Substitutions in a minibinder against a YCII-related domain-containing protein

The target was a bacterial YCII-related domain-containing protein, or possibly one domain of it.

Target sequence: MLHLLSLHYTGSEEAAEPFVEDHVSYLDRHHRDGTFLVSGQTTPTSIGGAIVAHGVDRATIEQITAQDPFVANGVATYSVTTIIPGRVHPDLAGLLNPAG

Starting minibinder: GRKRRIESPRARELGRELAELVAQLERRSPQWSYLFRKMKRTLLSPYLTYEEAERTESDYYYFQGQATPEELERARRAFRELKRLLA

Structure prediction before any mutation:
């Protein structure tokens, strides 16, 4: 399963500033454990961010998003889109669909 | 415990270079000025630790979309050398 996580600020991006260091630490942890493949701020940055995640089920990724310091402090929310990849670039196939 | 002062002039030079690179991010993204000012203060401190440099490096890369490719390459090299000197 691949999860597309769209993070949207509930107010201004400035309101999230007190929590950015904790948010970056949260991202680092999940990149290190392999759950987060890509993360980045939107362009323009005022919208929020996006994350590509994998390797866990839908219920688990929803728990993970709830632990984001931005969510815990009420400055952002996630929308989660879960797909089963249909077509995958050959360079990513081993990463996204490890052989059973 | 008592904080340990940096004795390496090269480490102090790298901290200043990195603070200038953070200032470029701040100019492009003033909505994050509190964080960028904190990062600059940390990099300019004579008591900068390895752990603080690592934290600041992680924060810098969070904003890498605001850096030019040249600035990003400079930051990567400078953080690597700074951390080596602070280790």
């Amino acid at each position: 399963m691949l999860h597309l996580l769209s993070l949207h600020y509930t107010g201004s991006e400035e309101a999230a500033e007190p929590f950015v260091e904790d948010h970056v630490s949260y991202l680092d942890r999940h990149h290190r454990d392999g759950t987060f493949l890509v993360s980045g701020q939107t362009t323009p940055t005022s919208i929020g961010g996006a994350i590509v995640a994998h390797g866990v089920d839908r219920a688990t990724i929803e728990q993970i998003t709830a632990q984001d310091p931005f969510v815990a402090n009420g400055v952002a929310t996630y929308s989660v889109t879960t797909i089963i990849p249909g077509r995958v670039h050959p360079d990513l196939a081993g990463l996204l669909n490890p052989a059973g | 415990g008592r904080k340990r002062r940096i004795e390496s002039p090269r480490a102090r030079e790298l901290g200043r270079e990195l603070a200038e690179l953070v200032a470029q991010l701040e100019r492009r993204s003033p909505q994050w000025s509190y964080l960028f000012r904190k990062m600059k203060r940390t990099l300019l401190s004579p008591y900068l630790t390895y752990e603080e440099a690592e934290r600041t490096e992680s924060d810098y890369y969070y904003f890498q979309g605001q850096a030019t490719p040249e600035e990003l390459e400079r930051a990567r090299r400078a953080f690597r050398e700074l951390k080596r000197l602070l280790a």

The structures and binding effects described here, however plausible, were computed rather than measured.

Trial 1. We begin with R55H, in helix 3 of the binder, where the arginine formed a hydrogen bond to target S25. The predicted verdict, against the starting design: an impaired binder. The variant could not be placed reliably on the target, so we can only infer that the shorter histidine failed to reach as the arginine had.

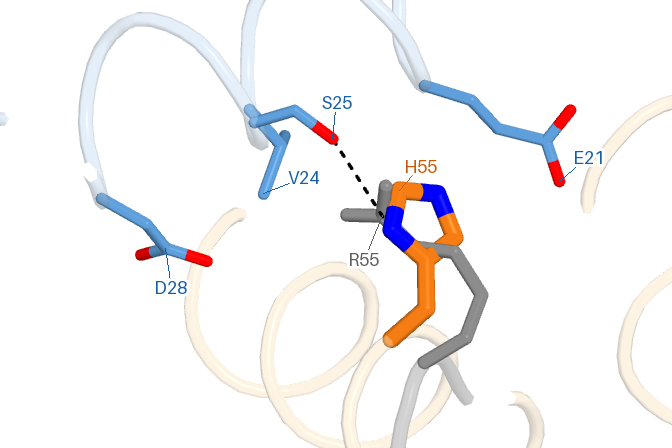
R55H with target E21, V24, S25 and D28, showing the old side chain in gray, the new one in orange and target residues in blue. Each close-up shows one of several predicted models, with close polar atoms joined by dashes; the text follows the consensus of the predictions, so the two can differ.

Trial 2. K38Y/R55Y replaced that same arginine along with a helix 2 lysine, which lay against target E21 and formed a salt bridge with it. Modelled in complex with the target, the variant seemed a far weaker binder than the start. Its pose was uncertain. Neutral tyrosine cannot make a salt bridge, but this trial could not divide the blame between the two substitutions.

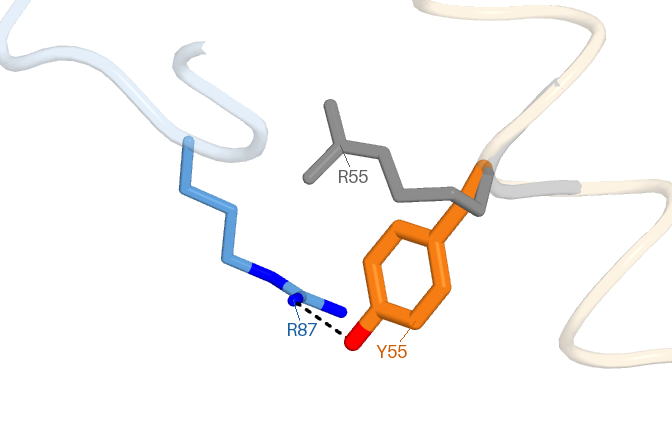
R55Y with target R87, the old binder laid onto the new pose.

Trial 3. Now consider Y62H, in helix 3. The tyrosine rested against target V20, H23, V24, L27 and Q41, with a backbone hydrogen bond to the last. After the substitution, the binder was predicted to bind far more loosely. No dependable pose emerged; a smaller, more polar ring probably covered this largely nonpolar patch poorly.

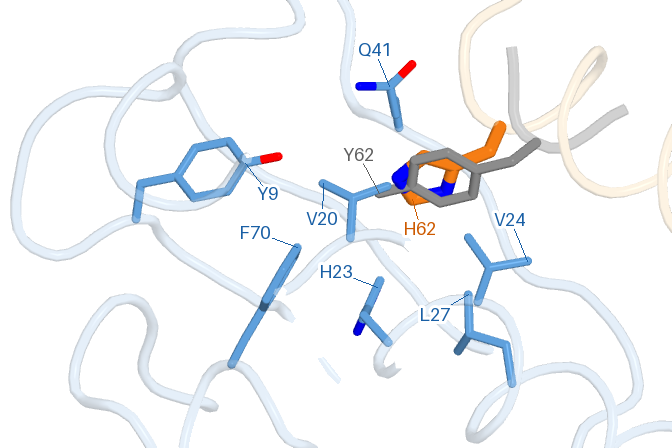
Y62H with target Y9, V20, H23, V24, L27, Q41 and F70.

Trial 4. Q66W, a turn further along helix 3, replaced a glutamine that only grazed target T45. The computed verdict: a poorer binder. The tryptophan's contacts could not be assigned, so the cause stayed open, although its bulk may have been awkward at the rim of the interface.

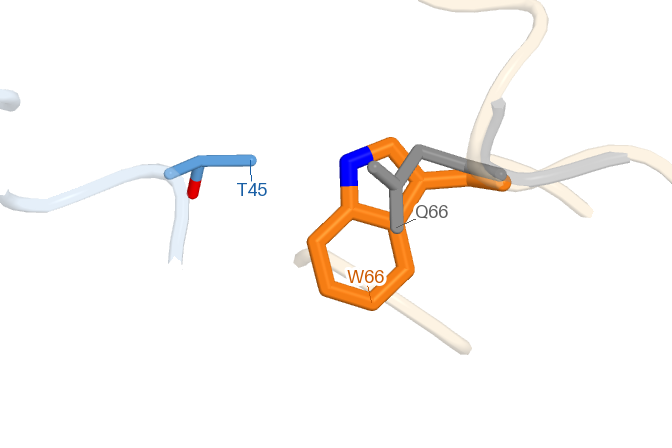
Q66W with target T45.

Trial 5. S58Q lengthened a helix 3 residue that was hydrogen-bonded to target D28. In the modelled complex, this variant appeared much weaker, and its placement was unreliable. Glutamine can also donate hydrogen bonds, so serine's short reach was probably what suited this spot.

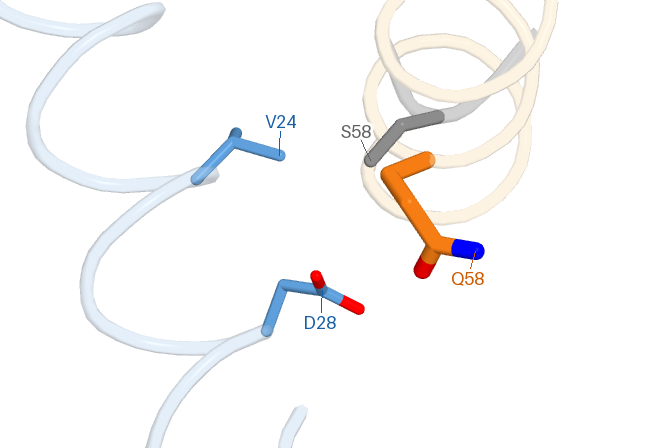
S58Q with target V24 and D28.

Trial 6. Q31R/Y62F removed the hydroxyl from the tyrosine of trial 3 and replaced a loop glutamine, which was hydrogen-bonded to target E13 and T45 and lay against target E13 and E14. After both substitutions, binding was expected to be far looser. With no trustworthy pose and neither substitution tried alone, the cause could not be located. The starting design remained the current lead.

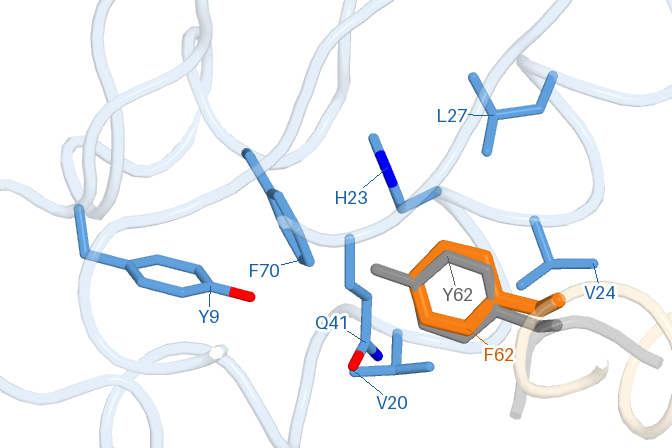
Y62F with target Y9, V20, H23, V24, L27, Q41 and F70.

Trial 7. W32F changed the next residue in the loop, a tryptophan that touched target E13, E17 and V20 and was hydrogen-bonded to the first. The predicted verdict: an improved binder, which became the current lead. Phenylalanine kept all three packing partners without the hydrogen bond. The contacts alone did not explain the gain, though the smaller ring may have fitted more easily.

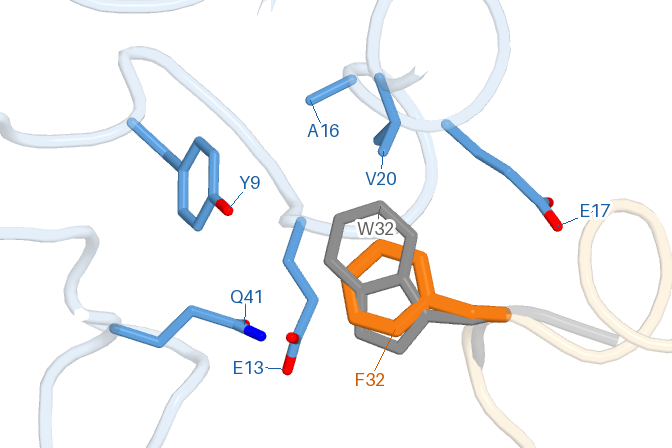
W32F with target Y9, E13, A16, E17, V20 and Q41.

Trial 8. F32D/F63Y replaced that new phenylalanine and another in helix 3, which leaned on target V20 and Q41. Modelled with the target, the variant seemed far weaker than the current lead and had no settled pose. An aspartate near target E13 and E17 would plausibly trade packing for repulsion, but the effect of F63Y could not be separated out.

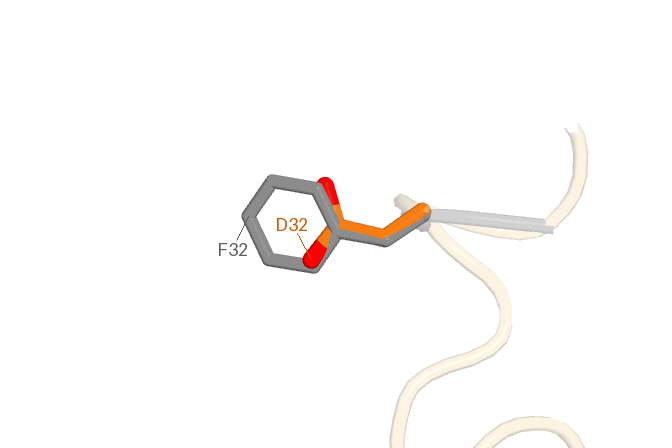
F32D, the old binder laid onto the new pose, with no target residue near enough to draw.

Trial 9. R55Y came next by itself, replacing the arginine that bonded to target S25. After this substitution, the binder was predicted to hold less tightly. The tyrosine made no consistent contact with the target. As with histidine, a ring seemed a poor stand-in for a long, flexible, positive side chain near an acidic surface.

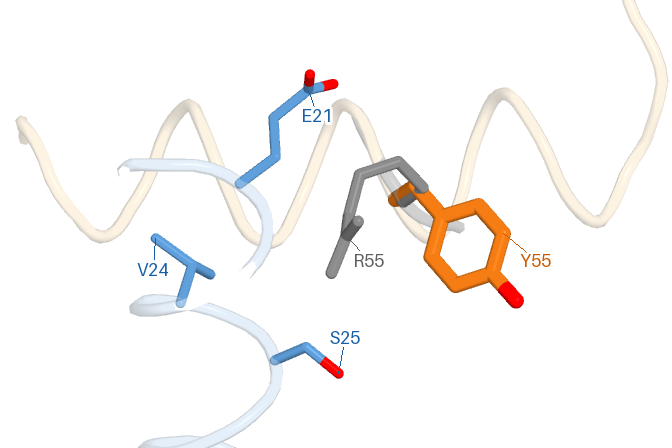
R55Y with target E21, V24 and S25.

Trial 10. L35K takes us to helix 2, where the leucine nestled against target E17, V20 and E21 and made a backbone hydrogen bond to the first. The computed verdict: a severely impaired binder, with no reliable pose. You might expect lysine to suit two glutamates, but nonpolar packing on the valine between them probably mattered more.

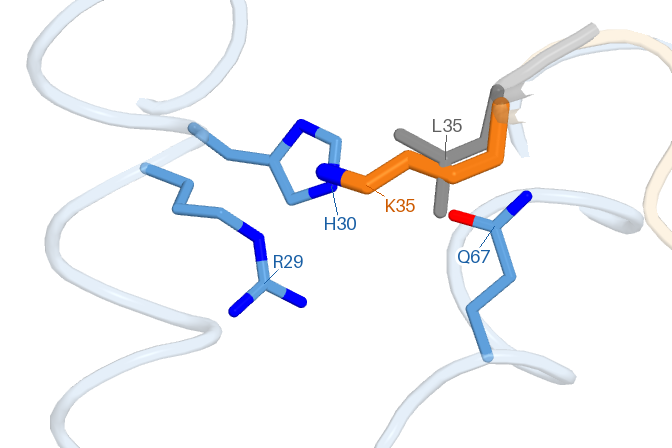
L35K with target R29, H30 and Q67, the old binder laid onto the new pose.

Trial 11. K38L put leucine in place of the helix 2 lysine that formed a salt bridge with target E21. As modelled, the variant seemed a far weaker binder, and its position on the target was unclear. The charge pair was probably important, a reading that also fitted trial 2, where tyrosine occupied this position.

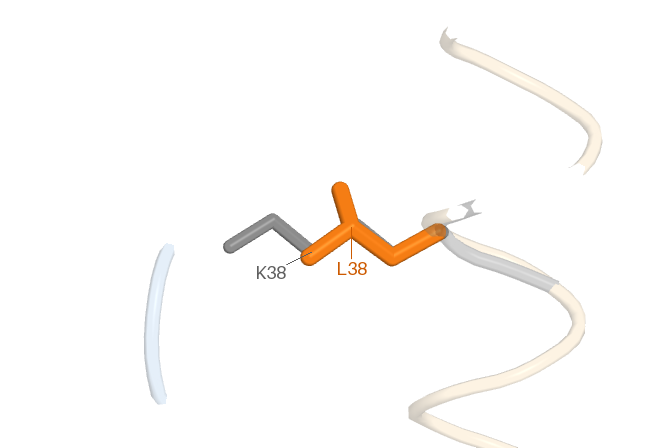
K38L, the old binder laid onto the new pose, with no target residue near enough to draw.

Trial 12. Y62H was tried with W32F now in place, the tyrosine still touching target V20, H23, V24, L27 and Q41. After the substitution, predicted binding was again far looser, and the pose again doubtful. The altered loop apparently could not compensate for losing the larger ring.

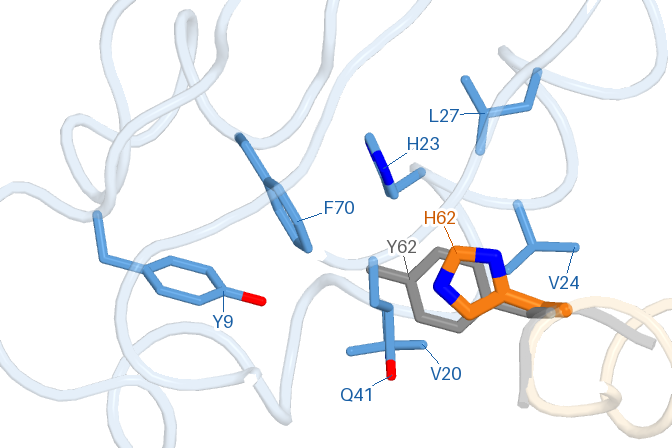
Y62H with target Y9, V20, H23, V24, L27, Q41 and F70.

Trial 13. L35N put a neutral, polar side chain where leucine met target E17, V20 and E21. The predicted verdict: a greatly impaired binder. Its contacts could not be read with confidence, but since both asparagine and lysine fared badly, the loss of leucine's nonpolar surface was the likelier common cause than charge.

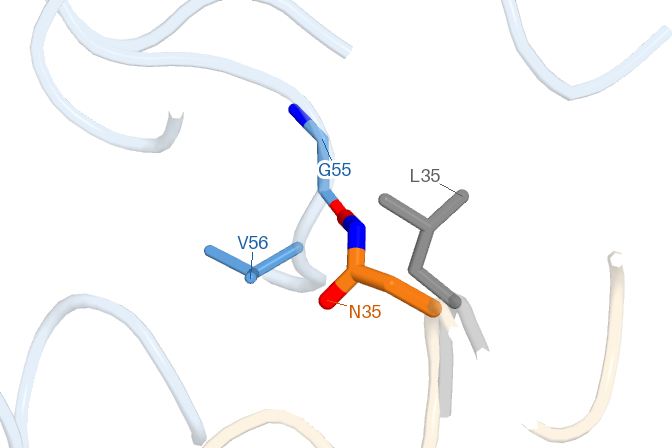
L35N with target G55 and V56, the old binder laid onto the new pose.

Trial 14. Y34R changed the neighbouring helix 2 residue, whose only contact was a backbone hydrogen bond to target E17. Modelled in the complex, the variant seemed a stronger binder, and it became the current lead, carrying W32F/Y34R. Arginine kept that bond and added no other, so direct contacts did not account for the gain. Longer-range attraction to the target's glutamates was one possibility.

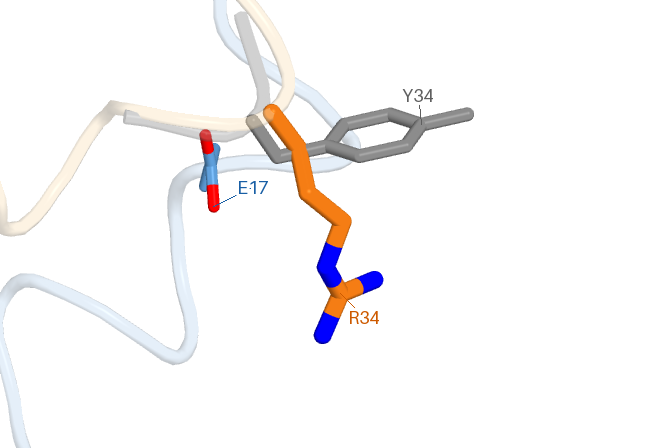
Y34R with target E17.

Trial 15. L35K was then made beside the new arginine. Here the leucine touched target V20 and E21 and retained its backbone bond to target E17. After the substitution, the binder was expected to bind far more loosely. Once more there was no credible pose, which reinforced the inference that this position needed a nonpolar side chain.

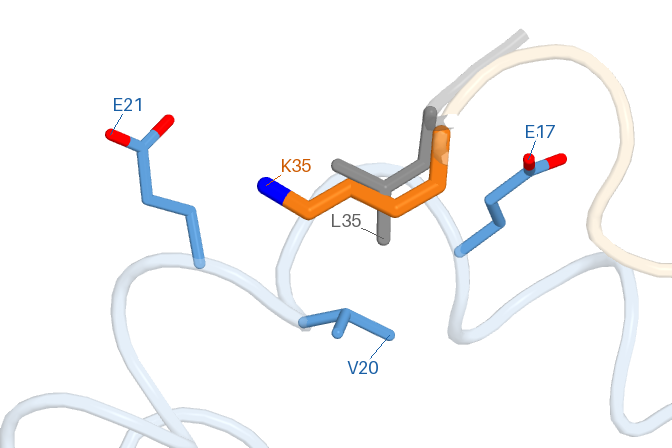
L35K with target E17, V20 and E21.

Trial 16. D59T, in helix 3, replaced an aspartate lying close to another negative charge, target E21. The computed verdict: an improved binder, so D59T joined the current lead. Threonine only brushed target E21 and V24, which pointed to relief of repulsion as the likely reason. The gain came even though binder F32 lost contact with target V20, and binder R55 lost its hydrogen bond to target S25.

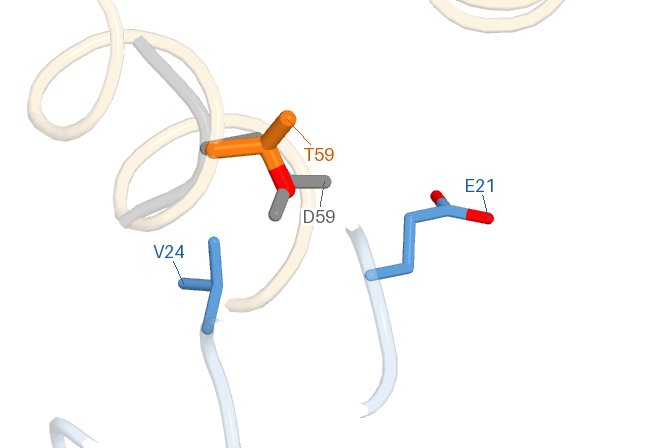
D59T with target E21 and V24.

Trial 17. Q31N/T59V replaced that lightly touching threonine and shortened the loop glutamine, which by now touched and bonded to only target E13. In the modelled complex, the variant appeared stronger, and it became the current lead. Asparagine kept those contacts and added target E14, valine sat against target E21 and V24, and binder F32 regained target V20. Exchanging threonine's hydroxyl for a methyl plausibly improved packing, but neither substitution could be credited alone.

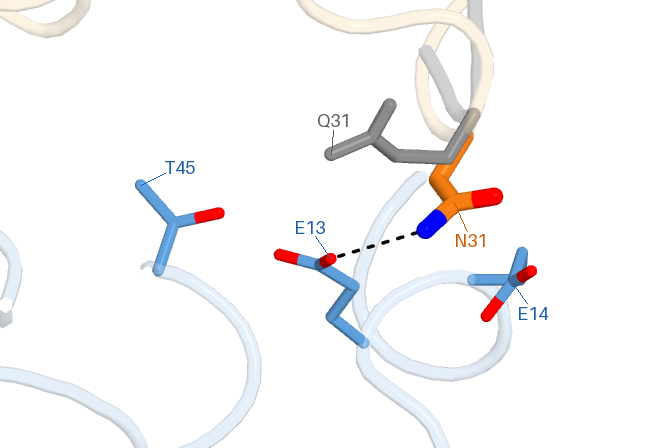
Q31N with target E13, E14 and T45.

Trial 18. S29M changed a loop serine that had no lasting contact with the target. After the substitution, the binder was predicted to bind about as before, and the current lead was kept. Methionine reached target T45, while binder N31 stopped packing against target E13, so the gain and the loss may have cancelled.

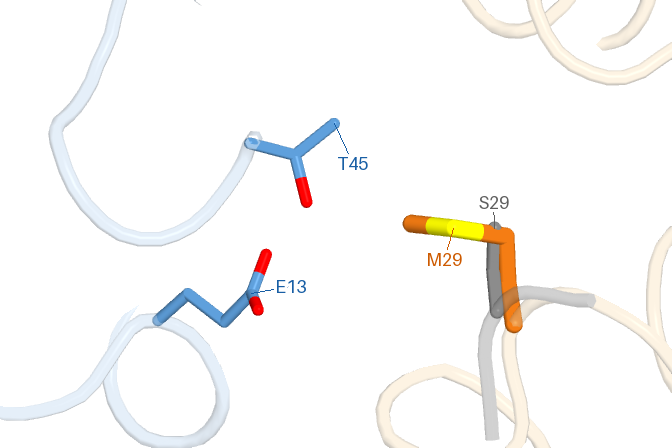
S29M with target E13 and T45.

The best design overall was therefore that of trial 17, carrying Q31N/W32F/Y34R/D59V. It was predicted to bind far better than the start, and its interface was modelled with confidence.

Final sequence: GRKRRIESPRARELGRELAELVAQLERRSPNFSRLFRKMKRTLLSPYLTYEEAERTESVYYYFQGQATPEELERARRAFRELKRLLA

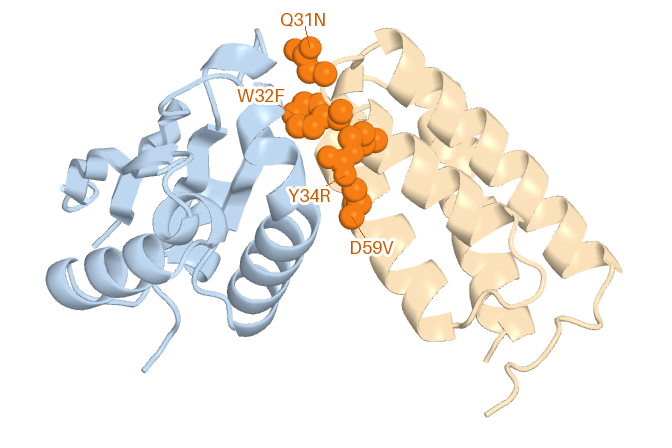
The whole final complex, with the target in pale blue, the binder in pale orange and the side chains that differ from the start as orange spheres.

So what does this target want from a binder? The predictions favored nonpolar side chains over target V20, V24 and L27, a patch covered by binder F32, L35, V59, Y62 and F63. They preferred phenylalanine to tryptophan at position 32, leucine to lysine or asparagine at 35, and tyrosine to histidine at 62.

Around that patch, they favored partners for the target's acidic residues. Binder N31 bonded to target E13, the backbone of binder residues 33 to 35 to target E17, and the small binder S58 to target D28, while binder K38 paired with target E21. Arginine was preferred to tyrosine at binder position 34, and to either ring tried at 55, although the latter arginine's hydrogen bond was absent from the final design.

What the predictions discouraged in the binder was a negative charge at 59, a polar side chain at 35, loss of the positive charge at 38, and added bulk such as glutamine at 58 or tryptophan at 66.